# Substitutions in a nanobody designed against ribonuclease HII

The starting design was a 116-residue nanobody (VHH), modelled against a strand and neighbouring helices of ribonuclease HII from Psychromonas ingrahamii. All structures were predicted, and every binding outcome was computed from them rather than measured.

Target sequence: MSKLKIDFPAVVYPDFTLIAGVDEVGRGPLVGDVVTACVILDANNPISGLADSKKLSEKKLALLFDEIQEKALFVAVGRASPVEIDALNILHATMLAMQRAVDNLSISPEFVFIDGNRCPQLSMPCESVVKGDARVAEISAASIIAKVTRDREMCELDKQYPHYGFAKHKGYPTKAHFAAIEKHGVTPEYRKSFKPVKKVLGLL

Starting design: QLQLVESGGGLVQAGGSLRLSCTASGSYYRMGWFRQGPGKEREFVAYIKRKSGRTYYADSVKGRFTISRDNAKNTLYLQMNSLKSEDTAVYYCAALSVVNIDYDVWGKGTRVTVSS

Folding the sequences together gives this model.
């Protein structure tokens, strides 16, 4: 059973064949891209165990990542860079990344479920779903794709800058992360508009 | 490094048939066909998954086109029957090469012209 204790009504699926789900990962980190994913699932090839990617082990997430890529009808990723985040702010950069995930699908979905309380600007009907990663299978699959993708990118960044702890904290504002920034400064991948980063750079 | 080479395009009369081929020089998770008609954006046509062999077709070609593969030759086929003028396009083979999420390897394309 999902960790969600609040009893939400069942999400009503519209009468379309190509229904996508979208989710993001990485709004909170001080560094790296915000990553989004868009997934259309195959009703004839269901995937069990999609609930709440935040609670799954790294091993389980990797297995589901591969299973989603094999069984889903369509999968795509969108991104917004630290430079774009700095130019737009995190809210609008996330909306842009979600648009990009939808636009990057090989086929246009007929309807899109978006995790959260706001839809990006899209050319097809959409519905935002609060805690959608626990309530909509397409959003759950998208959350797994986005999380594994971003986690792997942070591991690659850790190889390039091994003293920051990126592989462990994934760029989130931990005590160890702040200590690393204070000792070593920032890399080009930091979100310079974020208040903790500005403070280290002496811009506050 | 995965490379894709298409062949089999040409001029064909409406109602006719044509078979496209795409030979891959490496491993992939998924291969498919896309097309771009005159003045149009590139659109999905069909794919086949490497492991399961499951196929998926765009509604515009379902029932007329058949995607298949020969794993021994690492070759993807698109059998196009009952061709219509709206099927006129450059046809591209594309692959999802390894752990990439998006199609990341594209052939140069092969032109199909359907005359009325």
């Amino acid at each position: 059973m999902s960790k969600l204790k609040i009893d939400f009504p069942a999400v009503v699926y519209p009468d379309f064949t190509l229904i996508a789900g979208v989710d993001e990962v990485g709004r909170g980190p001080l560094v790296g891209d915000v990553v989004t994913a868009c997934v259309i699932l195959d009703a004839n090839n269901p995937i069990s165990g999609l609930a709440d990617s935040k609670k799954l082990s790294e091993k389980k997430l990797a297995l589901l990542f591969d299973e989603i890529q094999e069984k889903a009808l369509f999968v795509a990723v969108g991104r917004a860079s630290p430079v774009e985040i700095d130019a737009l702010n995190i809210l609008h950069a996330t909306m842009l990344a979600m648009q990009r995930a939808v636009d990057n699908l090989s086929i246009s979905p007929e309807f899109v479920f978006i995790d959260g309380n706001r839809c990006p600007q899209l050319s097809m009907p959409c519905e935002s779903v609060v805690k959608g990663d626990a309530r909509v299978a397409e959003i759950s699959a998208a959350s797994i794709i986005a999380k594994v993708t971003r986690d792997r990118e942070m591991c690659e960044l850790d190889k390039q800058y091994p003293h920051y702890g990126f592989a462990k904290h994934k760029g989130y504002p931990t005590k160890a992360h702040f200590a690393a920034i204070e000792k070593h400064g920032v890399t080009p991948e930091y979100r310079k508009s974020f208040k903790p980063v500005k403070k280290v750079l002496g811009l506050l | 490094q995965l490379q894709l080479v298409e062949s089999g395009g040409g001029l064909v009369q409406a109602g006719g048939s044509l078979r496209l081929s795409c030979t891959a020089s490496g491993s992939y998770y998924r291969m498919g066909w896309f097309r771009q008609g005159p003045g149009k954006e590139r659109e999905f046509v069909a794919y086949i998954k490497r492991k399961s062999g499951r196929t998926y077709y765009a509604d515009s070609v379902k029932g007329r086109f058949t995607i298949s593969r020969d794993n021994a030759k690492n070759t993807l086929y698109l059998q196009m029957n009952s061709l219509k003028s709206e099927d006129t396009a450059v046809y591209y083979c594309a692959a999802l090469s390894v752990v990439n999420i998006d199609y990341d390897v594209w052939g140069k394309g092969t032109r199909v012209t359907v005359s009325s």

Numbering is sequential along each chain and follows no antibody scheme. Binder Phe44, Tyr47 and Tyr56 covered the target strand at Leu73 and Phe74, while binder Ile101 lay against target Phe65, Val75, Ala76, Val77 and Ile145. Binder Arg30, Tyr47 and Lys49 hydrogen-bonded to the target backbone between Gln69 and Leu73, where a helix gives way to the strand. Binder Arg54 formed a salt bridge with target Asp42. Each mutant was made from, and compared with, the best design so far, called the baseline.

## 1. p.Tyr47Met/p.Lys49Arg

If p.Tyr47Met/p.Lys49Arg were made, binding would probably be severely compromised. Binder Tyr47 had rested on target Leu73 and Phe74, and binder Lys49 had bonded to the backbone of target Glu70 and Ala72. The mutant could not be placed reliably, suggesting that preserving hydrophobicity and charge was not enough.

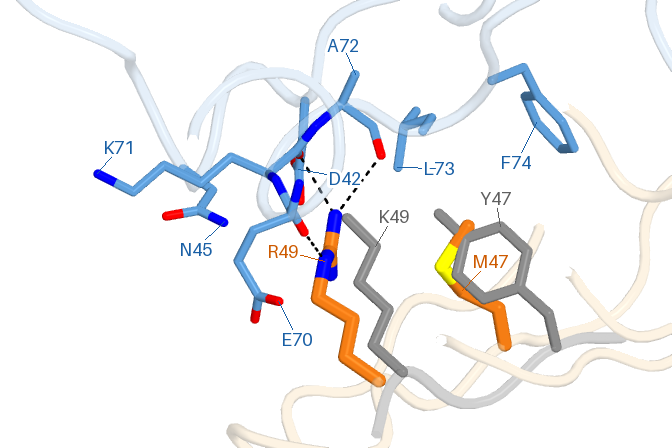
Binder p.Tyr47Met/p.Lys49Arg near target Glu70 to Phe74, with old side chains gray, new ones orange and target residues blue. Dashes in these pictures mark polar contacts in a single prediction; some don't hold up in repeat predictions, and the text doesn't count them.

## 2. p.Met31Ala/p.Ile101Val

There was reason to expect that p.Met31Ala/p.Ile101Val made binding neither appreciably stronger nor weaker. Binder position 31 had no persistent contact in either form. Binder Val101 kept most of the hydrophobic patch but lost target Ile145, while the backbone of binder Asn100 gained a hydrogen bond to target Gln69, perhaps in compensation. Neither change was retained.

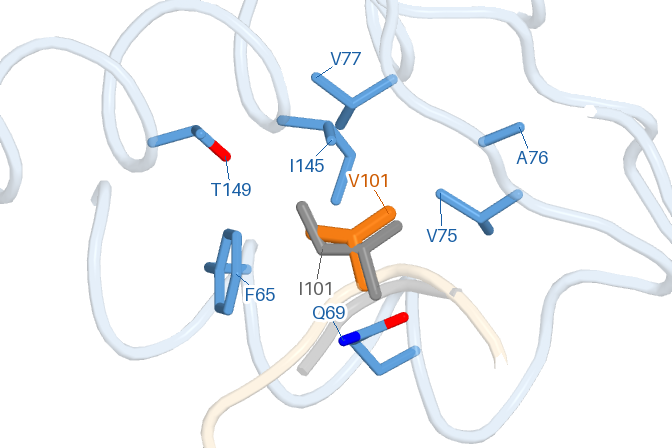
Binder p.Ile101Val near target Phe65, Val77 and Ile145.

## 3. p.Asn100Arg

The change p.Asn100Arg left the nanobody a much weaker predicted binder. Binder Asn100 had only grazed target Gln69, so its contacts did not explain why no dependable complex emerged.

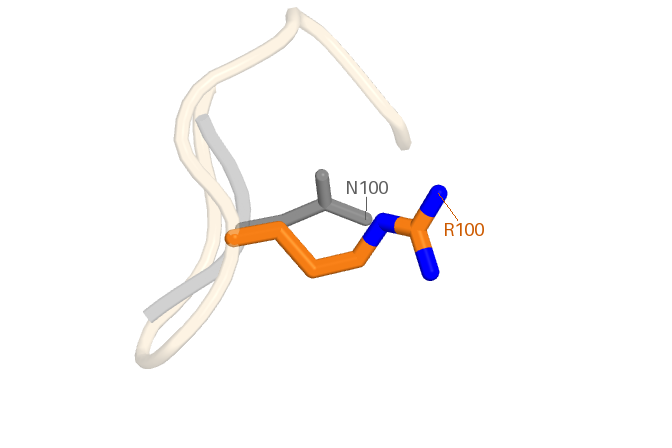
Binder p.Asn100Arg, with no target residue close enough to draw.

## 4. p.Val99Thr/p.Ile101Val

Once p.Val99Thr/p.Ile101Val was introduced, the modelled interaction strengthened, and this mutant became the baseline. Binder Val99 had brushed target Phe65 and Gln69, whereas the more polar threonine made no lasting contact. Binder Val101 covered the whole patch, including target Ile145. Elsewhere, binder Tyr29 bonded to target Asp66, binder Arg30 reached the backbone of target Leu73, and binder Phe44 met target Ser106. The pair may have let the nanobody seat more closely.

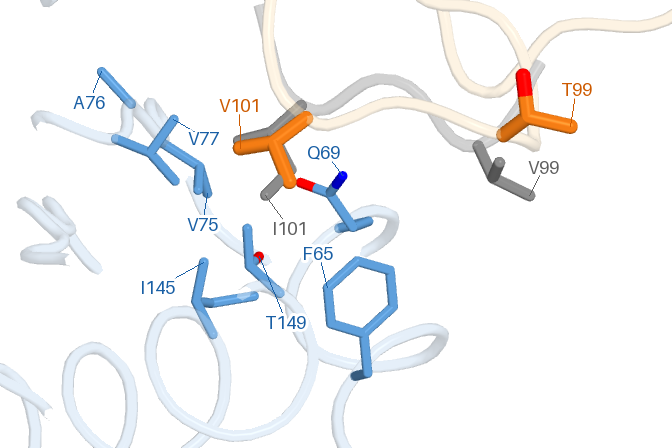
Binder p.Val99Thr/p.Ile101Val near target Phe65, Gln69 and Ile145.

## 5. p.Tyr47Val/p.Arg54Asp

With p.Tyr47Val/p.Arg54Asp, binding would probably be greatly impaired. No convincing complex was obtained. Valine lacks the ring and hydroxyl that binder Tyr47 presented to target Leu73 and Phe74, and aspartate would face target Asp42 with a like charge. Either change could have been responsible.

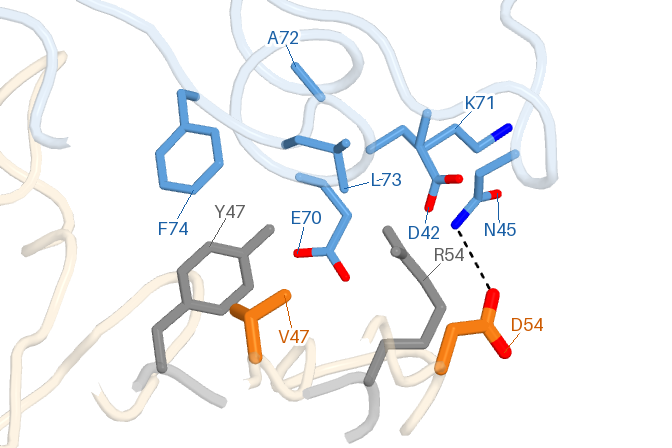
Binder p.Tyr47Val/p.Arg54Asp near target Asp42, Leu73 and Phe74.

## 6. p.Tyr103Phe

There was reason to expect that p.Tyr103Phe made binding much stronger, and it was carried forward. Both rings only skimmed target Ser106, so local contacts did not explain the gain. Removing the hydroxyl may have acted indirectly: binder Tyr29 now leaned on target Glu70, binder Tyr56 reached target Ile107, and the backbone of binder Val101 bonded to target Gln69. A backbone hydrogen bond from binder Ser52 to target Glu70 was lost.

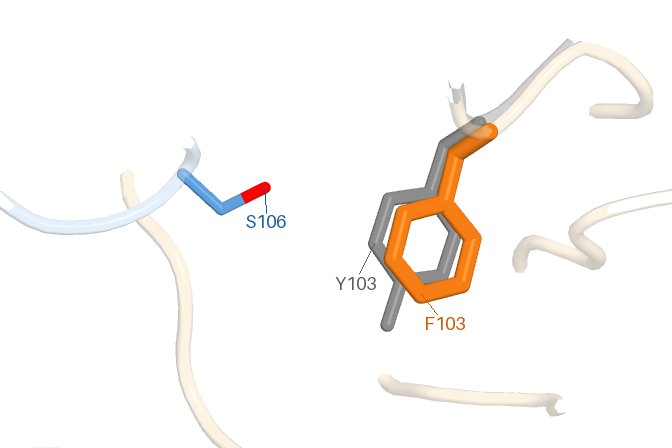
Binder p.Tyr103Phe near target Ser106.

## 7. p.Val101Pro

The change p.Val101Pro left a far weaker predicted binder. Valine had covered the hydrophobic patch and bonded through its backbone to target Gln69, but proline kept only a glancing contact with target Val77. Proline has no amide hydrogen and restricts the backbone, which may have distorted the loop.

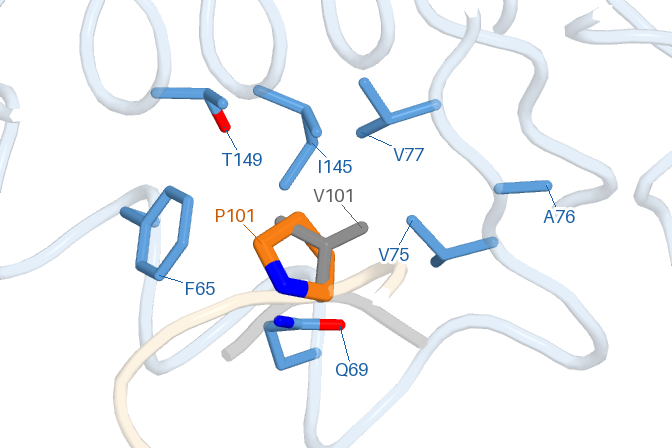
Binder p.Val101Pro near target Phe65, Gln69 and Val77.

## 8. p.Lys49Gly/p.Arg54Pro

Once p.Lys49Gly/p.Arg54Pro was introduced, the computed interaction weakened sharply, with no reliable binding mode. Glycine removed the amine that had bonded to the backbone of target Glu70, Lys71 and Ala72. Proline removed the charge paired with target Asp42 and may have strained the binder loop. Their effects could not be separated.

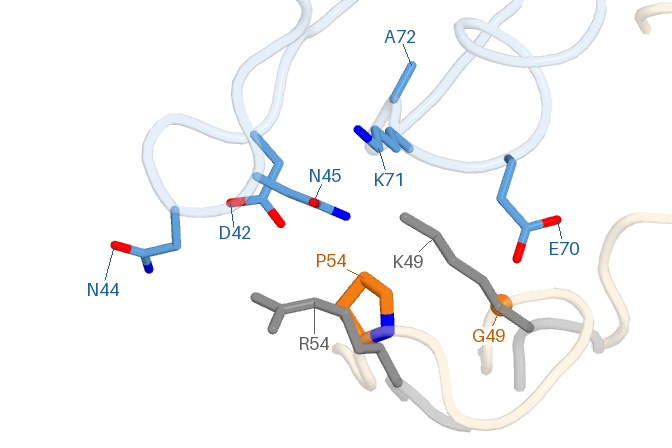
Binder p.Lys49Gly/p.Arg54Pro near target Asp42 and Glu70 to Ala72.

## 9. p.Tyr56Lys

If p.Tyr56Lys were made, binding would probably be badly compromised. Binder Tyr56 had lain across target Leu73, Phe74 and Ile107, and the mutant could not be positioned with confidence. A flexible, charged side chain was presumably a poor match for this nonpolar surface.

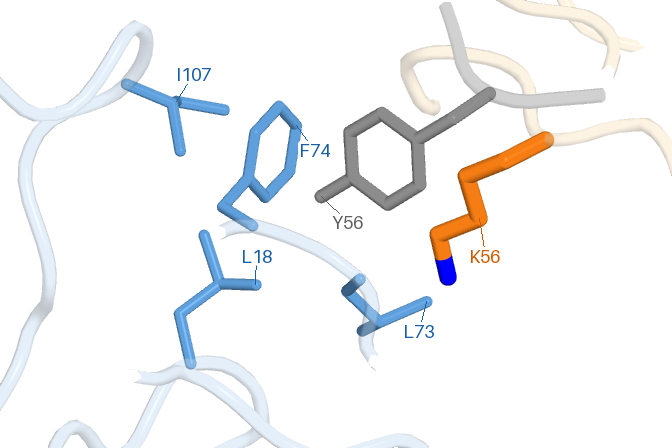
Binder p.Tyr56Lys near target Leu73, Phe74 and Ile107.

## 10. p.Tyr29Lys/p.Asp102Val

The pair p.Tyr29Lys/p.Asp102Val was expected to leave binding about the same. Binder Lys29 traded the tyrosine's contacts with target Asp66, Gln69 and Glu70 for a hydrogen bond to Gln69. Binder position 102 touched target Ala76 as either residue. Both positions appeared tolerant in this combination, despite some contacts lost elsewhere, and the baseline stood.

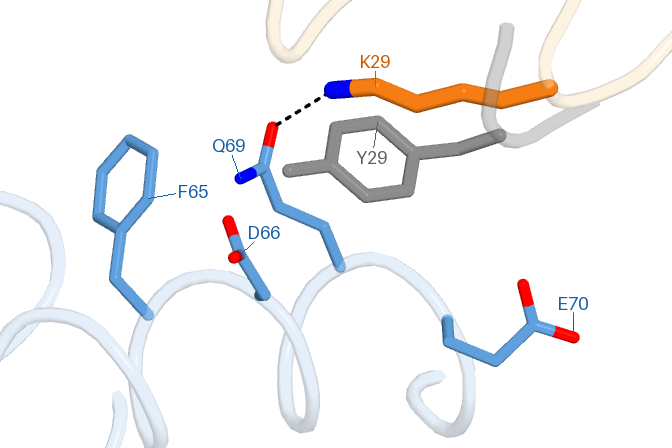
Binder p.Tyr29Lys near target Asp66, Gln69 and Glu70.

## 11. p.Tyr29Asn/p.Tyr56Ile

The changes p.Tyr29Asn/p.Tyr56Ile left a much poorer predicted binder, with no trustworthy placement. They removed rings from both the target helix at Asp66 to Glu70 and the target surface around Phe74. Mutants 9 and 10 pointed to binder position 56 as the likelier cause, although this pair did not isolate it.

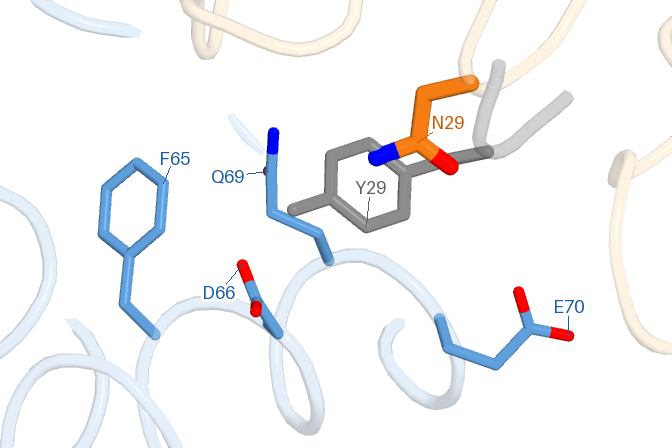
Binder p.Tyr29Asn near target Asp66, Gln69 and Glu70.

## 12. p.Arg30Leu/p.Val101Ile

Once p.Arg30Leu/p.Val101Ile was introduced, the modelled interaction weakened. Binder Arg30 had bonded to the backbone of target Gln69, Ala72 and Leu73, which a leucine side chain cannot do. Binder Ile101 touched target Gln69 without bonding to it and lost target Val75 and Ala76, while the hydrogen bonds of binder Lys49 shifted. Both changes may have contributed.

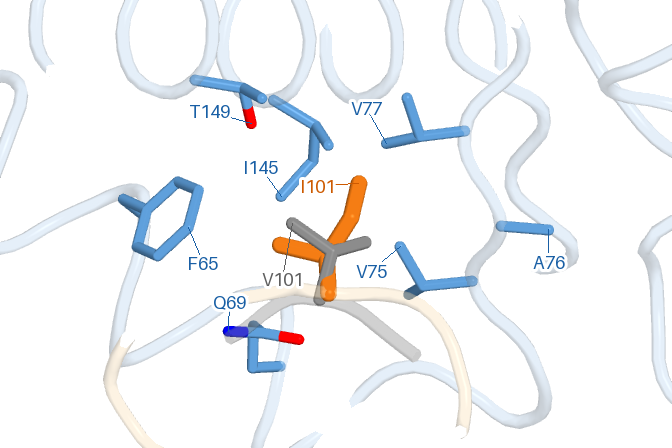
Binder p.Val101Ile near target Gln69, Val75 and Ala76.

## 13. p.Tyr56Ile/p.Val101Phe

If p.Tyr56Ile/p.Val101Phe were made, binding would probably suffer greatly. No credible complex was found. Isoleucine may have covered target Leu73, Phe74 and Ile107 less well than tyrosine, and phenylalanine may have been too bulky for the patch around target Val77.

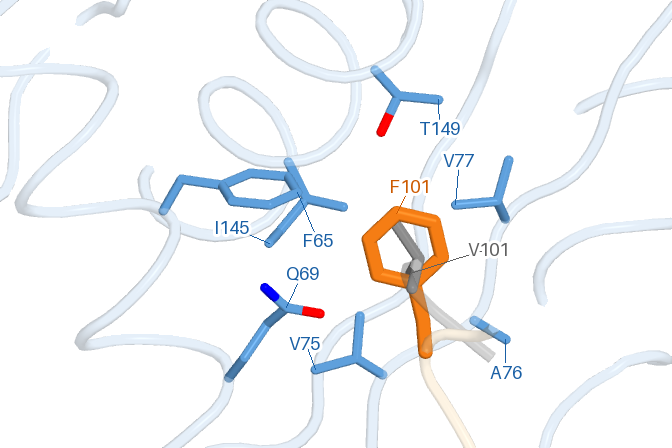
Binder p.Val101Phe near target Phe65, Val77 and Ile145.

## 14. p.Arg54Ser/p.Asn100Arg

There was reason to expect that p.Arg54Ser/p.Asn100Arg made binding stronger, and both changes entered the baseline. Binder Ser54 made no stable contact, so the salt bridge to target Asp42 appeared dispensable. Binder Arg100 kept the asparagine's backbone bond to target Gln69, and the backbone of binder Thr99 gained one to target Arg152. The contrast with mutant 3 suggested that the effect of p.Asn100Arg depended on the surrounding sequence, and neither change could be credited alone.

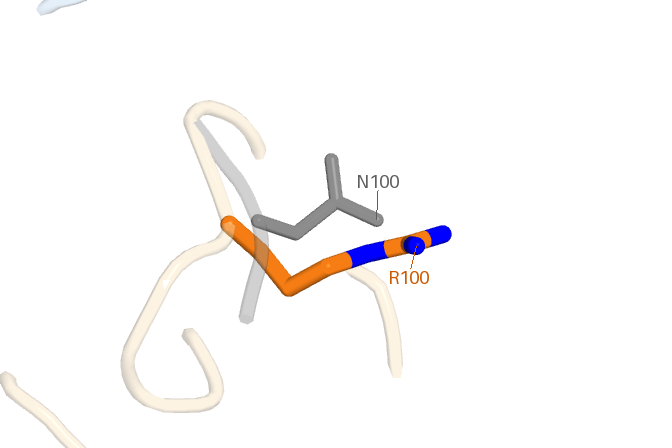
Binder p.Asn100Arg, with no target residue near enough to appear.

## 15. p.Lys49Val/p.Val101Ala

The changes p.Lys49Val/p.Val101Ala left a far weaker predicted binder. Binder Val49 lost the lysine's bonds to the target backbone and only grazed target Glu70. Binder Ala101 retained just target Val77, probably being too small to span the patch.

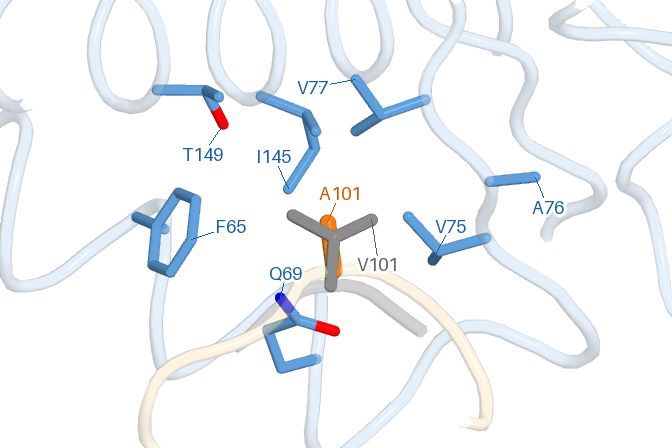
Binder p.Val101Ala near target Phe65, Val77 and Ile145.

## 16. p.Tyr56Asn

Once p.Tyr56Asn was introduced, the computed interaction weakened greatly. Binder Asn56 still met target Phe74 but no longer reached target Leu73 or Ile107. As with lysine, the result suggested that this surface favored a broad aromatic ring.

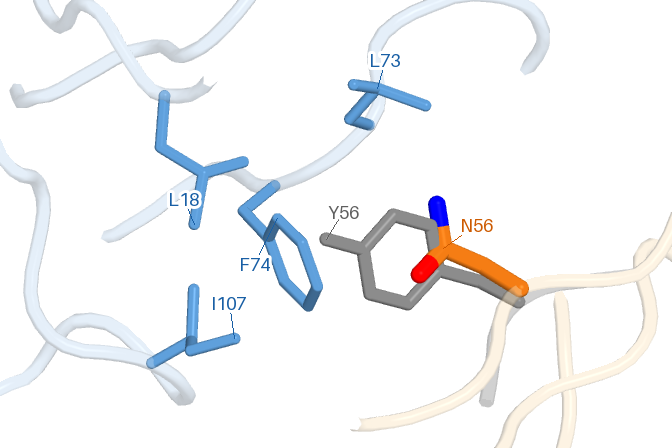
Binder p.Tyr56Asn near target Leu73, Phe74 and Ile107.

## 17. p.Val101Ile

If p.Val101Ile were made, binding would probably be compromised. Isoleucine touched the same hydrophobic residues as valine, but the backbone bonds from binder positions 100 and 101 to target Gln69 disappeared, as did that from binder Thr99 to target Arg152. The extra carbon may have held the loop slightly away from the target.

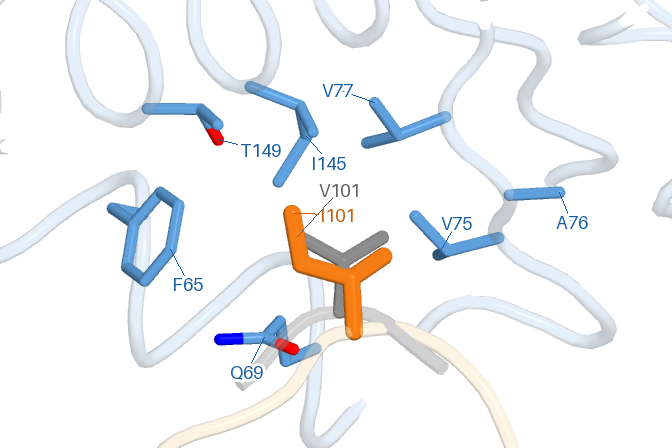
Binder p.Val101Ile near target Phe65, Gln69 and Ile145.

## The final design and the target's preferences

Mutant 14 was the best design, with far stronger predicted binding than the start. In total it carried p.Arg54Ser/p.Val99Thr/p.Asn100Arg/p.Ile101Val/p.Tyr103Phe.

Final design: QLQLVESGGGLVQAGGSLRLSCTASGSYYRMGWFRQGPGKEREFVAYIKRKSGSTYYADSVKGRFTISRDNAKNTLYLQMNSLKSEDTAVYYCAALSVTRVDFDVWGKGTRVTVSS

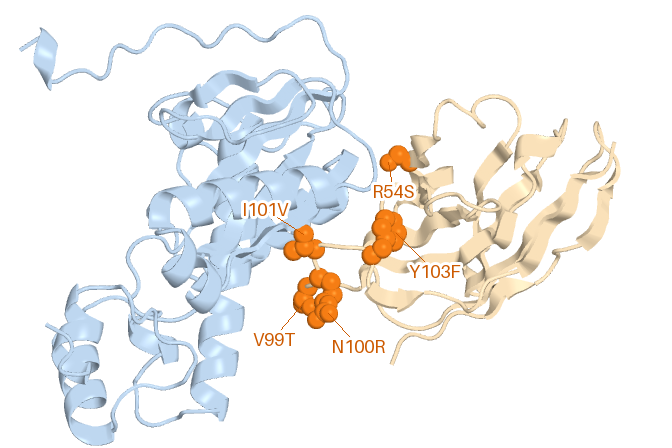
The final complex, with the target pale blue, the binder pale orange and side chains differing from the start as orange spheres.

The predictions favored aromatic cover over target Leu73, Phe74 and Ile107, most clearly from binder Tyr56, alongside binder Tyr47. They also favored long hydrogen-bond donors, binder Arg30 and Lys49, against the target backbone from Gln69 to Leu73, although these two and Tyr47 were only changed together with other positions. At binder position 101, valine best combined contact with the patch around target Phe65 and Val77 with backbone bonding to target Gln69. Phenylalanine was preferred to tyrosine at binder position 103, despite little direct contact.

Binder positions 29, 54 and 102 accepted some replacements. The predictions disfavored lysine or asparagine at binder position 56, proline or isoleucine at 101, and every pair that removed Arg30, Tyr47, Lys49 or Tyr56 or placed alanine or phenylalanine at 101.